Q: The target is putative lipocalin-3 1 from Rhipicephalus: MAPLRLGIVMMLVVSATAEAHLFKYKELREGCNNTDLKRFWNTTEPIWTHTTAKAPGSDFSCLVDMKINENGSYMIFNRSFYSANTTVKNTLLLKGLVSPGNTFDQPGMLLYHTNGTTYAVENLLYESPDGQCGVFKFSKYPSELRFDLRVKNSSIAKPLDAGCSTFFSETYKYHQRRHHIRSLTVYNLSCQEILQPTKSGC

The starting nanobody, numbered sequentially, is: EVQLVESGGGLVQPGRSLTLSCAASGFRVVDYATGWYRQAPGKQRELVAAIVFDLTFYADSVKGRFTISRDNAKNSIYLQMNSLRPEDTALYYCAAEQFLGDELKTYWGQGTQVTVSS

The predicted pose of the binder on its target:
């Protein structure tokens, strides 16, 4: 009993650190009862991924979302990015079915390719009070998991919102050991060039 | 042609277990959101469990008792139902959701009856 209790105390110290981190993470999520996926997407602004926490490999930069259209239950948007070692613009046309969280226990969007197959699930974990930034969980088959700090274009050149930055940092710390993820800043000022339309070949 | 065929329903006593199966054809289950709905007499059809990628969802009434799973090689989804209760009595439907153009379409099986009574 005494040796098991000492081992339990050591595990409790690690668990208390993890519990404090987990409690802060859960408290932050619950304290964001006003997360509203539709409100976050109710914009004509480009929405940048400023920083991402993901597994190594298949890196990207300048990831930006542009809403094209929306009806009550779904939206259509372009997701553009550069692969990390190229300057070739990649653009996905995606349909997002917005769920208020009763399907996945949190506000989320099921993303589809244009051919009707599923692309990814994204959940809004935190939204700043002014709606200018959010922290998203991205999940894609067969095992891709990442967390994105996303910022609307009008705020991208300003210092990051402290709430979004803190939430992202705590989310990253909680998940990094389990999933071997690392943090990458993927936005810089030259990214603005991706917003230019591809020249017409007519 | 898209088809969903449920099986495994039946009459069972409370507290027992039952496994429902849904074989899909005409599409790959890994590419779509799929799941199980149920409809009890006089009630609206309700979502019981859903699976997309490695993510699962369960209605609060079945959490901890039911487990949804997918077998990509058999192109099938399953619902393991443990600790069954009389209120689980319903017609259970397998479903898959797909965008066709700009419309979200749900494909349904014909349903399999589950009856829980002593």
């Amino acid at each position: 009993m005494a040796p098991l209790r000492l081992g339990i105390v050591m595990m409790l110290v690690v668990s208390a650190t993890a519990e404090a981190h987990l409690f802060k993470y859960k408290e932050l999520r619950e304290g964001c009862n006003n997360t509203d996926l539709k409100r976050f997407w109710n914009t004509t602004e480009p929405i940048w991924t400023h920083t991402t926490a993901k597994a190594p490999g298949s890196d990207f930069s300048c990831l930006v979302d542009m809403k094209i259209n929306e009806n009550g239950s779904y939206m259509i948007f372009n997701r553009s990015f550069y692969s990390a070692n190229t300057t070739v613009k990649n653009t996905l046309l995606l349909k997002g079915l917005v769920s208020p969280g009763n399907t996945f226990d949190q506000p989320g969007m099921l993303l589809y390719h244009t051919n009707g197959t599923t692309y990814a699930v994204e959940n809004l974990l935190y939204e700043s009070p002014d709606g200018q930034c959010g922290v998203f969980k991205f999940s894609k088959y067969p095992s891709e998991l990442r967390f994105d700090l996303r910022v609307k274009n009008s705020s991208i050149a300003k210092p990051l919102d402290a709430g979004c930055s803190t939430f992202f940092s705590e989310t990253y710390k909680y998940h990094q050991r389990r999933h071997h993820i690392r943090s990458l800043t993927v936005y810089n000022l030259s990214c603005q060039e991706i917003l230019q339309p591809t020249k017409s070949g007519c | 042609e898209v088809q969903l065929v449920e099986s495994g329903g039946g009459l069972v006593q409370p507290g027992r277990s039952l496994t429902l199966s849904c074989a899909a054809s005409g599409f790959r289950v890994v590419d779509y959101a799929t799941g199980w709905y149920r409809q009890a007499p006089g009630k609206q059809r309700e979502l019981v469990a859903a699976i997309v990628f490695d993510l699962t969802f369960y209605a609060d009434s079945v959490k901890g008792r039911f487990t949804i799973s997918r077998d990509n090689a058999k192109n099938s989804i399953y619902l393991q139902m443990n600790s069954l209760r009389p209120e689980d009595t319903a017609l259970y439907y397998c479903a898959a959701e797909q965008f066709l153009g700009d419309e979200l379409k749900t494909y349904w099986g014909q349903g399999t009856q589950v009856t829980v009574s002593s």

A: All structures and outcomes here come from computed predictions, not measurements.

Q: Can the binder mutation p.Tyr32Pro be regarded as beneficial for engaging the target?

A: No, it is predicted to be strongly detrimental. Tyr32 in CDR1 rests against target Thr117, and the variant has no reliable pose. Proline removes the aromatic ring and constrains the backbone, either of which could unsettle the loop.

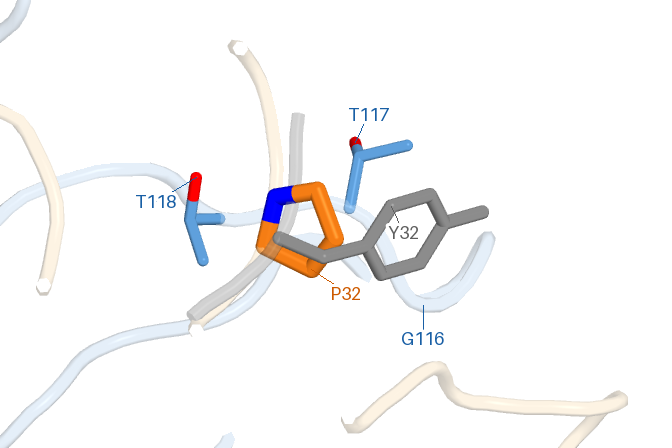
The p.Tyr32Pro variant is overlaid on the earlier pose, with the old side chain gray, the new one orange, and target Gly116, Thr117 and Thr118 blue. Here and below, any dashes link polar atoms that lie close in one sampled model; the discussion ignores those that don't recur across predictions.

Q: What happens to binding with p.Tyr32Thr/p.Val52Asp/p.Asp54Trp?

A: Predicted binding deteriorates sharply. In the starting design, Tyr32 meets target Thr117, Val52 in CDR2 meets target Phe104 and Thr118, and Asp54 grazes target Ser143. The variant cannot be placed with confidence. A charge beside the target's phenylalanine may be costly, but the mutations are not separated.

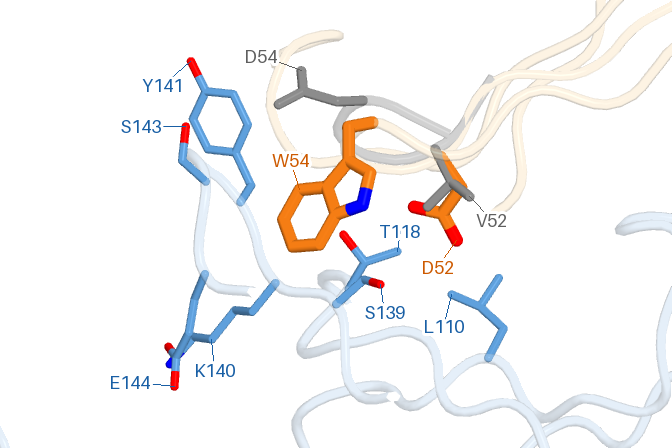
Overlaid on the earlier pose, p.Asp54Trp and p.Val52Asp appear with target Leu110, Thr118 and Ser143.

Q: Does the p.Phe99Trp variant gain or lose affinity?

A: It loses predicted affinity. Phe99 in CDR3 nestles against target Tyr74, Lys95 and Tyr112, whereas tryptophan yields no dependable pose. The larger ring may not fit among them.

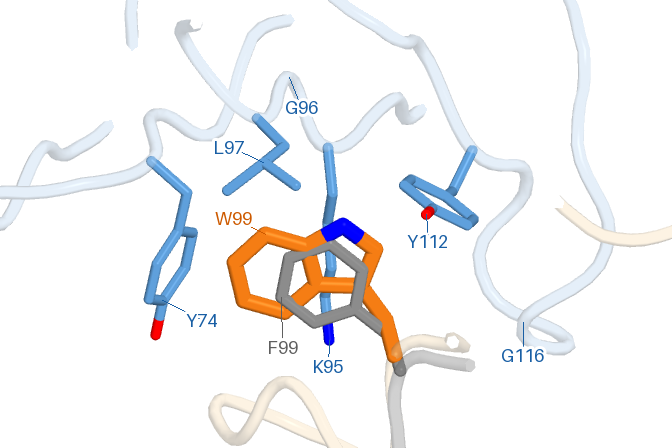
Overlaid on the earlier pose, p.Phe99Trp appears with target Tyr74, Lys95 and Tyr112.

Q: Is p.Phe57Tyr a stronger or weaker binder than the starting design?

A: A stronger one, as modelled, so it becomes the reference on which further variants are built. This CDR2 ring exchanges contact with target Phe104 for Asn102, keeping Thr103. A hydroxyl may suit that polar stretch of loop, although no new hydrogen bond appears.

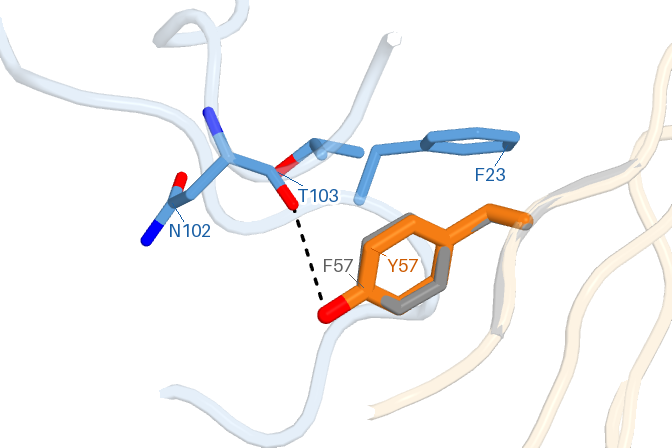
With the old binder overlaid on the new pose, p.Phe57Tyr appears with target Phe23, Asn102 and Thr103.

Q: What is the predicted consequence of p.Phe53Ala?

A: Decline. Phe53 in CDR2 spans target Thr118, Tyr119, Ala120, Val121, Lys140 and Tyr141, of which alanine reaches only Lys140. Binder Leu55 picks up target Ser139, apparently too little to replace the ring in this setting.

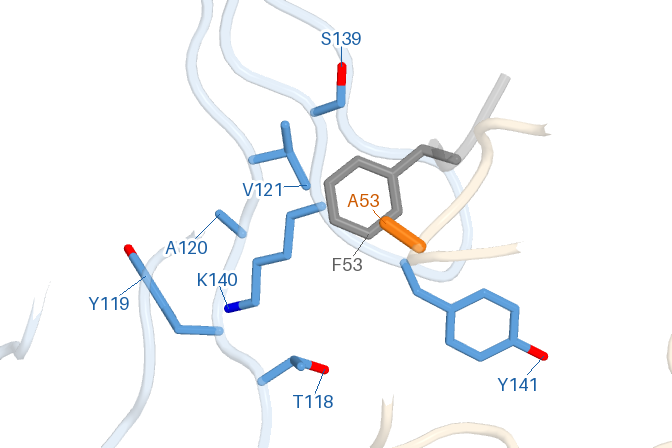
The p.Phe53Ala site is shown with target Thr118 to Val121, Lys140 and Tyr141.

Q: Is p.Phe53Ala/p.Glu97Gln/p.Leu104Ile beneficial?

A: No, it is predicted to be very detrimental, with no trustworthy pose. Besides removing the Phe53 ring, it alters two CDR3 residues. In the reference, Glu97 touches target His21 and Leu22 and hydrogen-bonds to target Tyr25 and the Leu22 backbone, while Leu104 lies against target His21 and Leu97. Disturbing both loops may compound the cost.

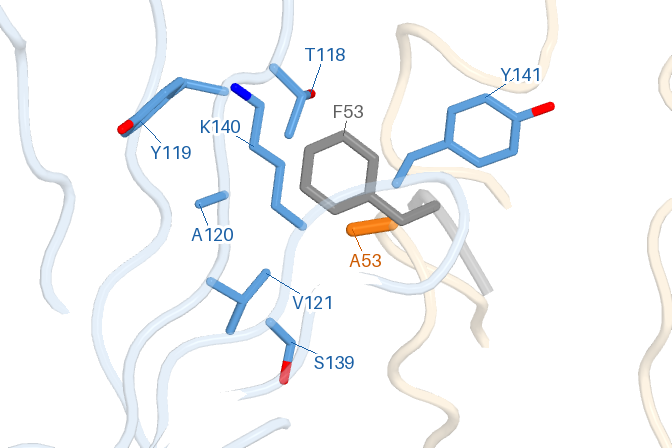
The p.Phe53Ala mutation is shown with target Tyr119, Val121 and Tyr141.

Q: What happens with p.Glu97Gln alone?

A: Binding is expected to deteriorate. The binder shifts, and Gln97 gives up target His21, Leu22 and Tyr25, merely brushing target Leu97 and Tyr112. In this reference, the carboxylate seems a better hydrogen-bond partner than the neutral amide.

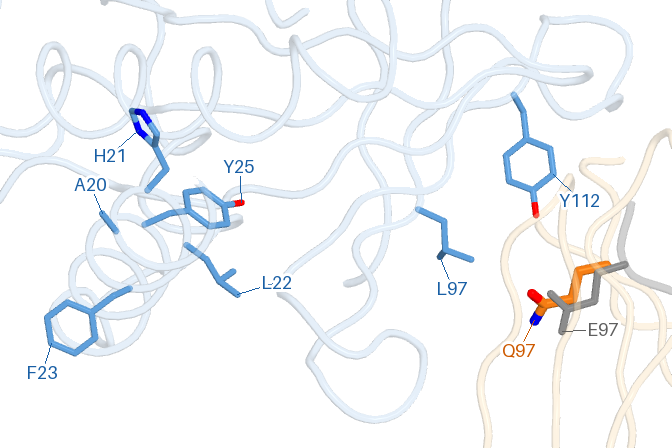
The p.Glu97Gln site is shown with target His21, Leu22, Tyr25, Leu97 and Tyr112.

Q: Tell me whether p.Phe53Trp gains or loses affinity.

A: It loses affinity in the prediction. Tryptophan reaches the same target residues as phenylalanine, so the contacts alone do not explain the loss. The pose moves, perhaps to accommodate the bulkier ring.

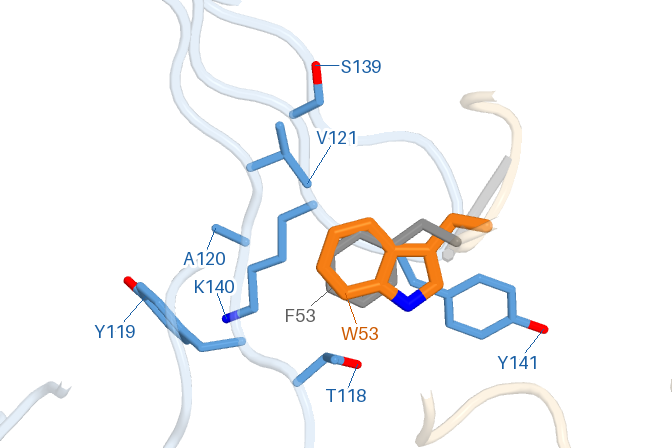
The p.Phe53Trp site is shown with target Thr118 to Val121, Lys140 and Tyr141.

Q: Which describes p.Asp31His/p.Asp54Phe/p.Glu97Leu: stronger than the reference, or weaker?

A: Weaker, as computed. His31 in CDR1 preserves the contact with target Thr117 and the hydrogen bonds to Thr118, which use the binder's backbone. Phe54 settles against target Pro142 and Ser143, but Leu97 cannot make glutamate's hydrogen bonds. The pose shifts: binder Leu55 gains target Ser139, while binder Val52 and Phe53 lose target Thr118 and Val121, respectively. The losses seem to outweigh the new packing.

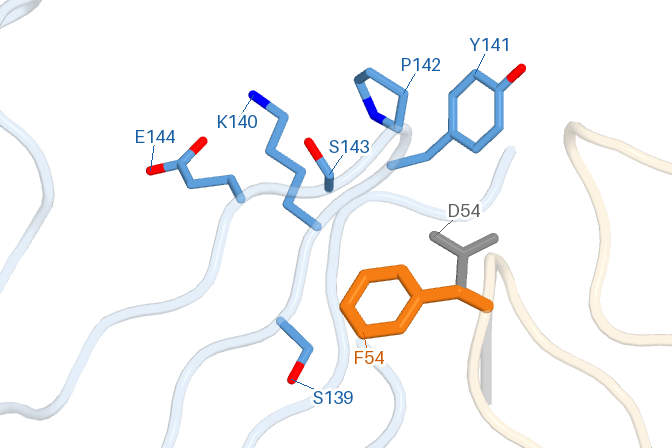
The p.Asp54Phe site is shown with target Tyr141, Pro142 and Ser143.

Q: Describe the predicted consequence of p.Ala33Leu/p.Phe53Ala/p.Tyr57Lys.

A: Improvement. This becomes the reference, in a shifted pose. In CDR1, Ala33 touches target Phe23, whereas Leu33 finds hydrophobic target Leu110. Lys57 keeps tyrosine's contacts and adds packing on target Phe104, a hydrogen bond to the target's Asn102 backbone and a salt bridge with target Asp105. Ala53 only skims target Ser139 and Tyr141, but binder Asp54 now bonds to the target's Ser143 backbone, and binder Leu55 reaches target Ser139. Since p.Phe53Ala alone is unfavorable, one or both companions apparently compensate.

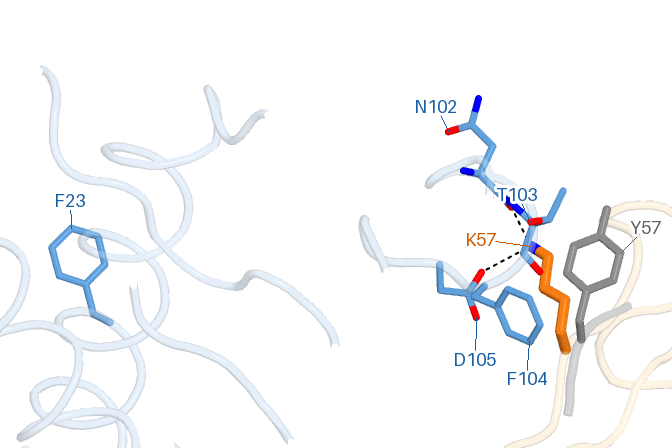
The p.Tyr57Lys site is shown with target Asn102, Thr103, Phe104 and Asp105.

Q: Can p.Leu33Val/p.Glu97Trp/p.Phe99Ile be regarded as beneficial?

A: No, the predicted harm is large, and no convincing pose emerges. Valine shortens the side chain that reaches target Leu110, tryptophan adds bulk where Glu97 now just grazes target Tyr112, and isoleucine removes the ring lying against target Tyr74, Lys95 and Tyr112. Any of these could be responsible.

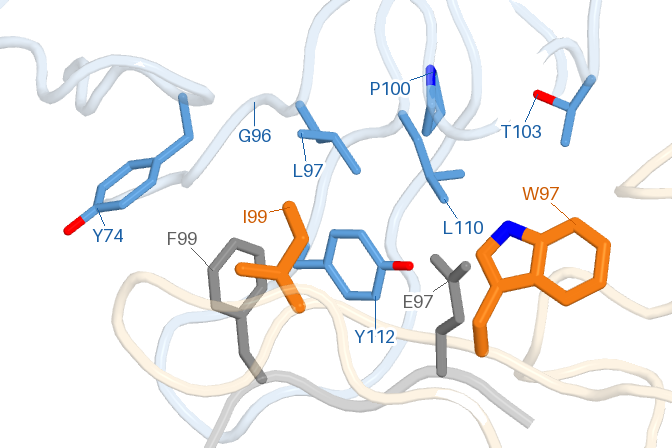
The p.Phe99Ile and p.Glu97Trp sites are shown with target Tyr74, Leu97 and Tyr112.

Q: What happens when the binder carries p.Asp31Phe/p.Phe99Val/p.Gly101Tyr?

A: Modelled binding deteriorates greatly, leaving the pose uncertain. In the reference, the backbones of Asp31 and Gly101 hydrogen-bond to target Thr118 and Lys95, respectively. Replacing the flexible glycine may distort CDR3, and the Phe99 ring is again missing, but neither effect is isolated.

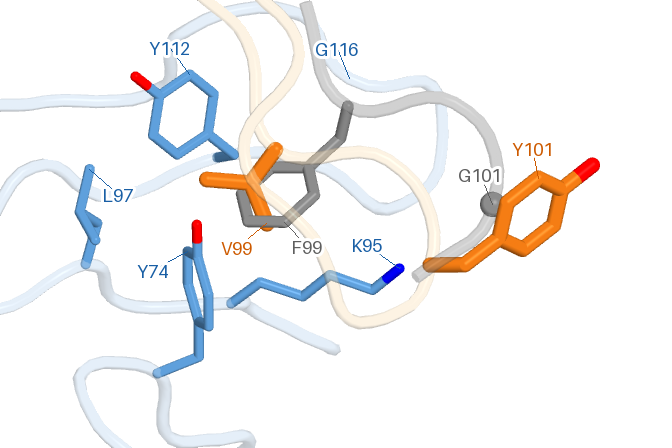
The p.Phe99Val and p.Gly101Tyr sites are shown with target Tyr74, Lys95 and Tyr112.

Q: Does p.Asp54Glu/p.Leu55Gly/p.Lys57Arg gain or lose affinity?

A: It loses a great deal of predicted affinity and cannot be reliably positioned. Glycine removes Leu55's packing against target Val121 and Ser139 and may loosen CDR2. The other mutations keep their charges but lengthen the side chains, possibly misaligning the bonds to target Ser143, Asn102 and Asp105.

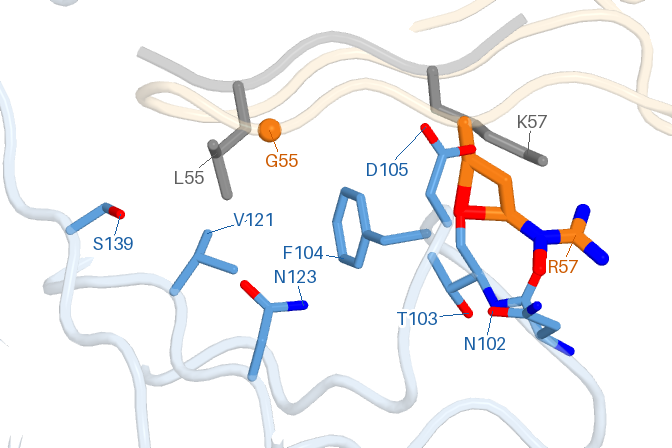
The p.Lys57Arg and p.Leu55Gly sites are shown with target Asn102, Asp105, Val121 and Ser139.

Q: Is p.Leu55Ala stronger or weaker than the reference?

A: It is predicted to be weaker. Alanine touches target Phe104 instead of Val121 and Ser139, and binder Leu33 and Val52 both lose target Leu110. Leucine's bulk therefore seems to support packing beyond its own contacts.

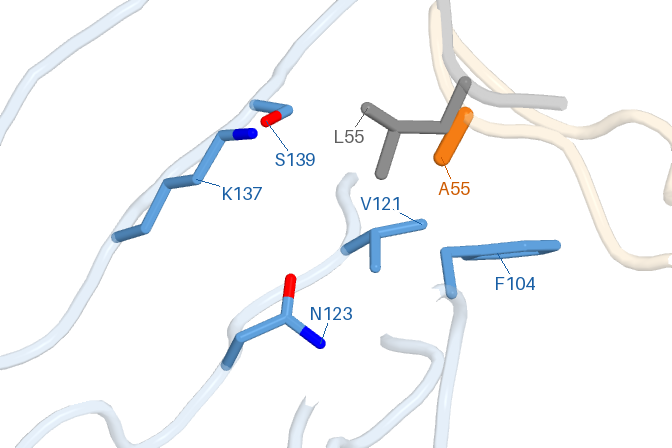
The p.Leu55Ala site is shown with target Phe104, Val121 and Ser139.

Q: Give me a verdict on the predicted effect of p.Thr34Met/p.Glu97Gln/p.Leu104Ile.

A: Improvement. All three mutations enter the reference. Gln97 hydrogen-bonds to target Tyr112, which glutamate hardly reaches. Ile104 retains leucine's contact with target Leu97, and CDR1 position 34 has no persistent target contact before or after. Binder Phe99 gains target Leu97 and a backbone hydrogen bond to target Lys95, and binder Leu100 meets target Asn115, although binder Asp102 loses its hydrogen bond to target Tyr74.

The contrast with p.Glu97Gln alone may reflect context: here glutamate has already lost its bonds to target Leu22 and Tyr25, so replacing it sacrifices little. Still, no single mutation can take the credit.

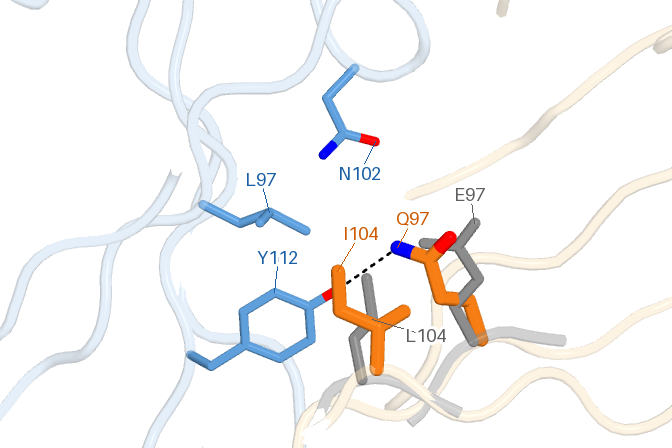
The p.Leu104Ile and p.Glu97Gln sites are shown with target Leu97, Asn102 and Tyr112.

Q: Is p.Ala53Leu/p.Lys57Tyr/p.Ile104Leu beneficial?

A: No, it is computed to be highly detrimental. Leu53 trades alanine's contact with target Lys140 for Thr118 through Val121 and Tyr141, but the binder shifts. Lys57 leans on target Phe104 in the reference, whereas Tyr57 finds no stable partner. Leu104 keeps target Leu97. Binder Leu55 loses target Phe104 and binder Phe99 loses its newly gained contacts, though binder Asp102 forms a salt bridge with target Lys95. Extra packing in one place may come at the expense of the overall fit.

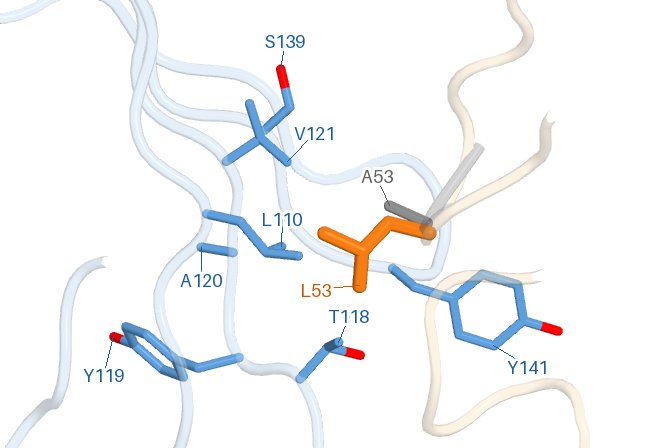
With the old binder overlaid on the new pose, p.Ala53Leu appears with target Thr118 to Val121 and Tyr141.

Q: What happens to binding with p.Asp31Glu/p.Leu33Phe/p.Val52Leu?

A: It is predicted to deteriorate severely, with no credible pose. In the reference, Asp31 adjoins target Thr117 and Thr118, Leu33 meets target Leu110, and Val52 fits against target Phe104, Leu110 and Thr118. Every replacement is larger, so crowding is a plausible cause.

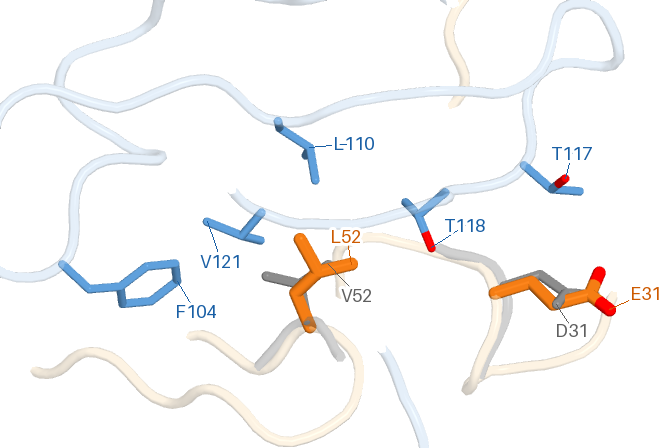
Overlaid on the earlier pose, p.Val52Leu and p.Asp31Glu appear with target Phe104, Leu110, Thr117 and Thr118.

Q: Which design is best overall?

A: The one carrying p.Ala33Leu/p.Thr34Met/p.Phe53Ala/p.Phe57Lys/p.Glu97Gln/p.Leu104Ile. It is predicted to bind far better than the start, with moderate confidence in its interface.

Its sequence is: EVQLVESGGGLVQPGRSLTLSCAASGFRVVDYLMGWYRQAPGKQRELVAAIVADLTKYADSVKGRFTISRDNAKNSIYLQMNSLRPEDTALYYCAAQQFLGDEIKTYWGQGTQVTVSS

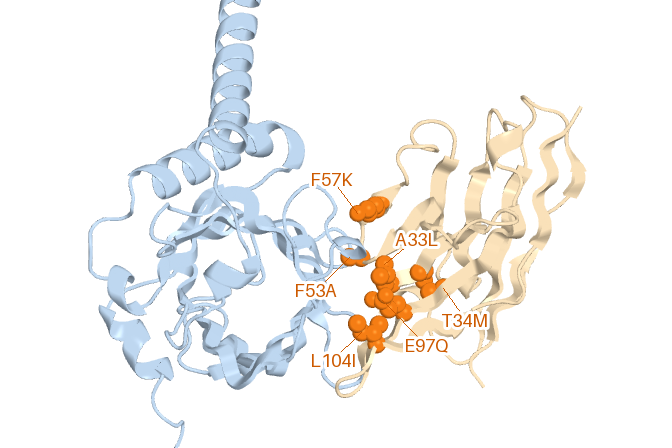
The final complex shows the target in pale blue and the binder in pale orange, with side chains that differ from the start as orange spheres.

Q: What does this target want from a binder?

A: The predictions favor moderately sized hydrophobic side chains, binder Leu33, Val52 and Leu55, over target Phe104, Leu110 and Val121. Alongside them, binder Tyr32 rests on target Thr117, the backbone of binder Asp31 bonds to target Thr118, and binder Asp54 bonds to the target's Ser143 backbone.

In CDR3, they favor phenylalanine at 99 against target Tyr74, Lys95, Leu97 and Tyr112, with binder Gly101 bonding to target Lys95. The binder's small Ala53, polar Gln97, Lys57 and Ile104 are favored as parts of combinations, and the lysine's salt bridge does not persist in the final model.

They disfavor proline at binder position 32, tryptophan at 53 or 99, a shortened side chain at 55, and the combinations that strip the ring from 99 or enlarge 31, 33 and 52 together. They also favor judging each mutation in context, since one that hurts alone can belong to a better design once its neighbors change.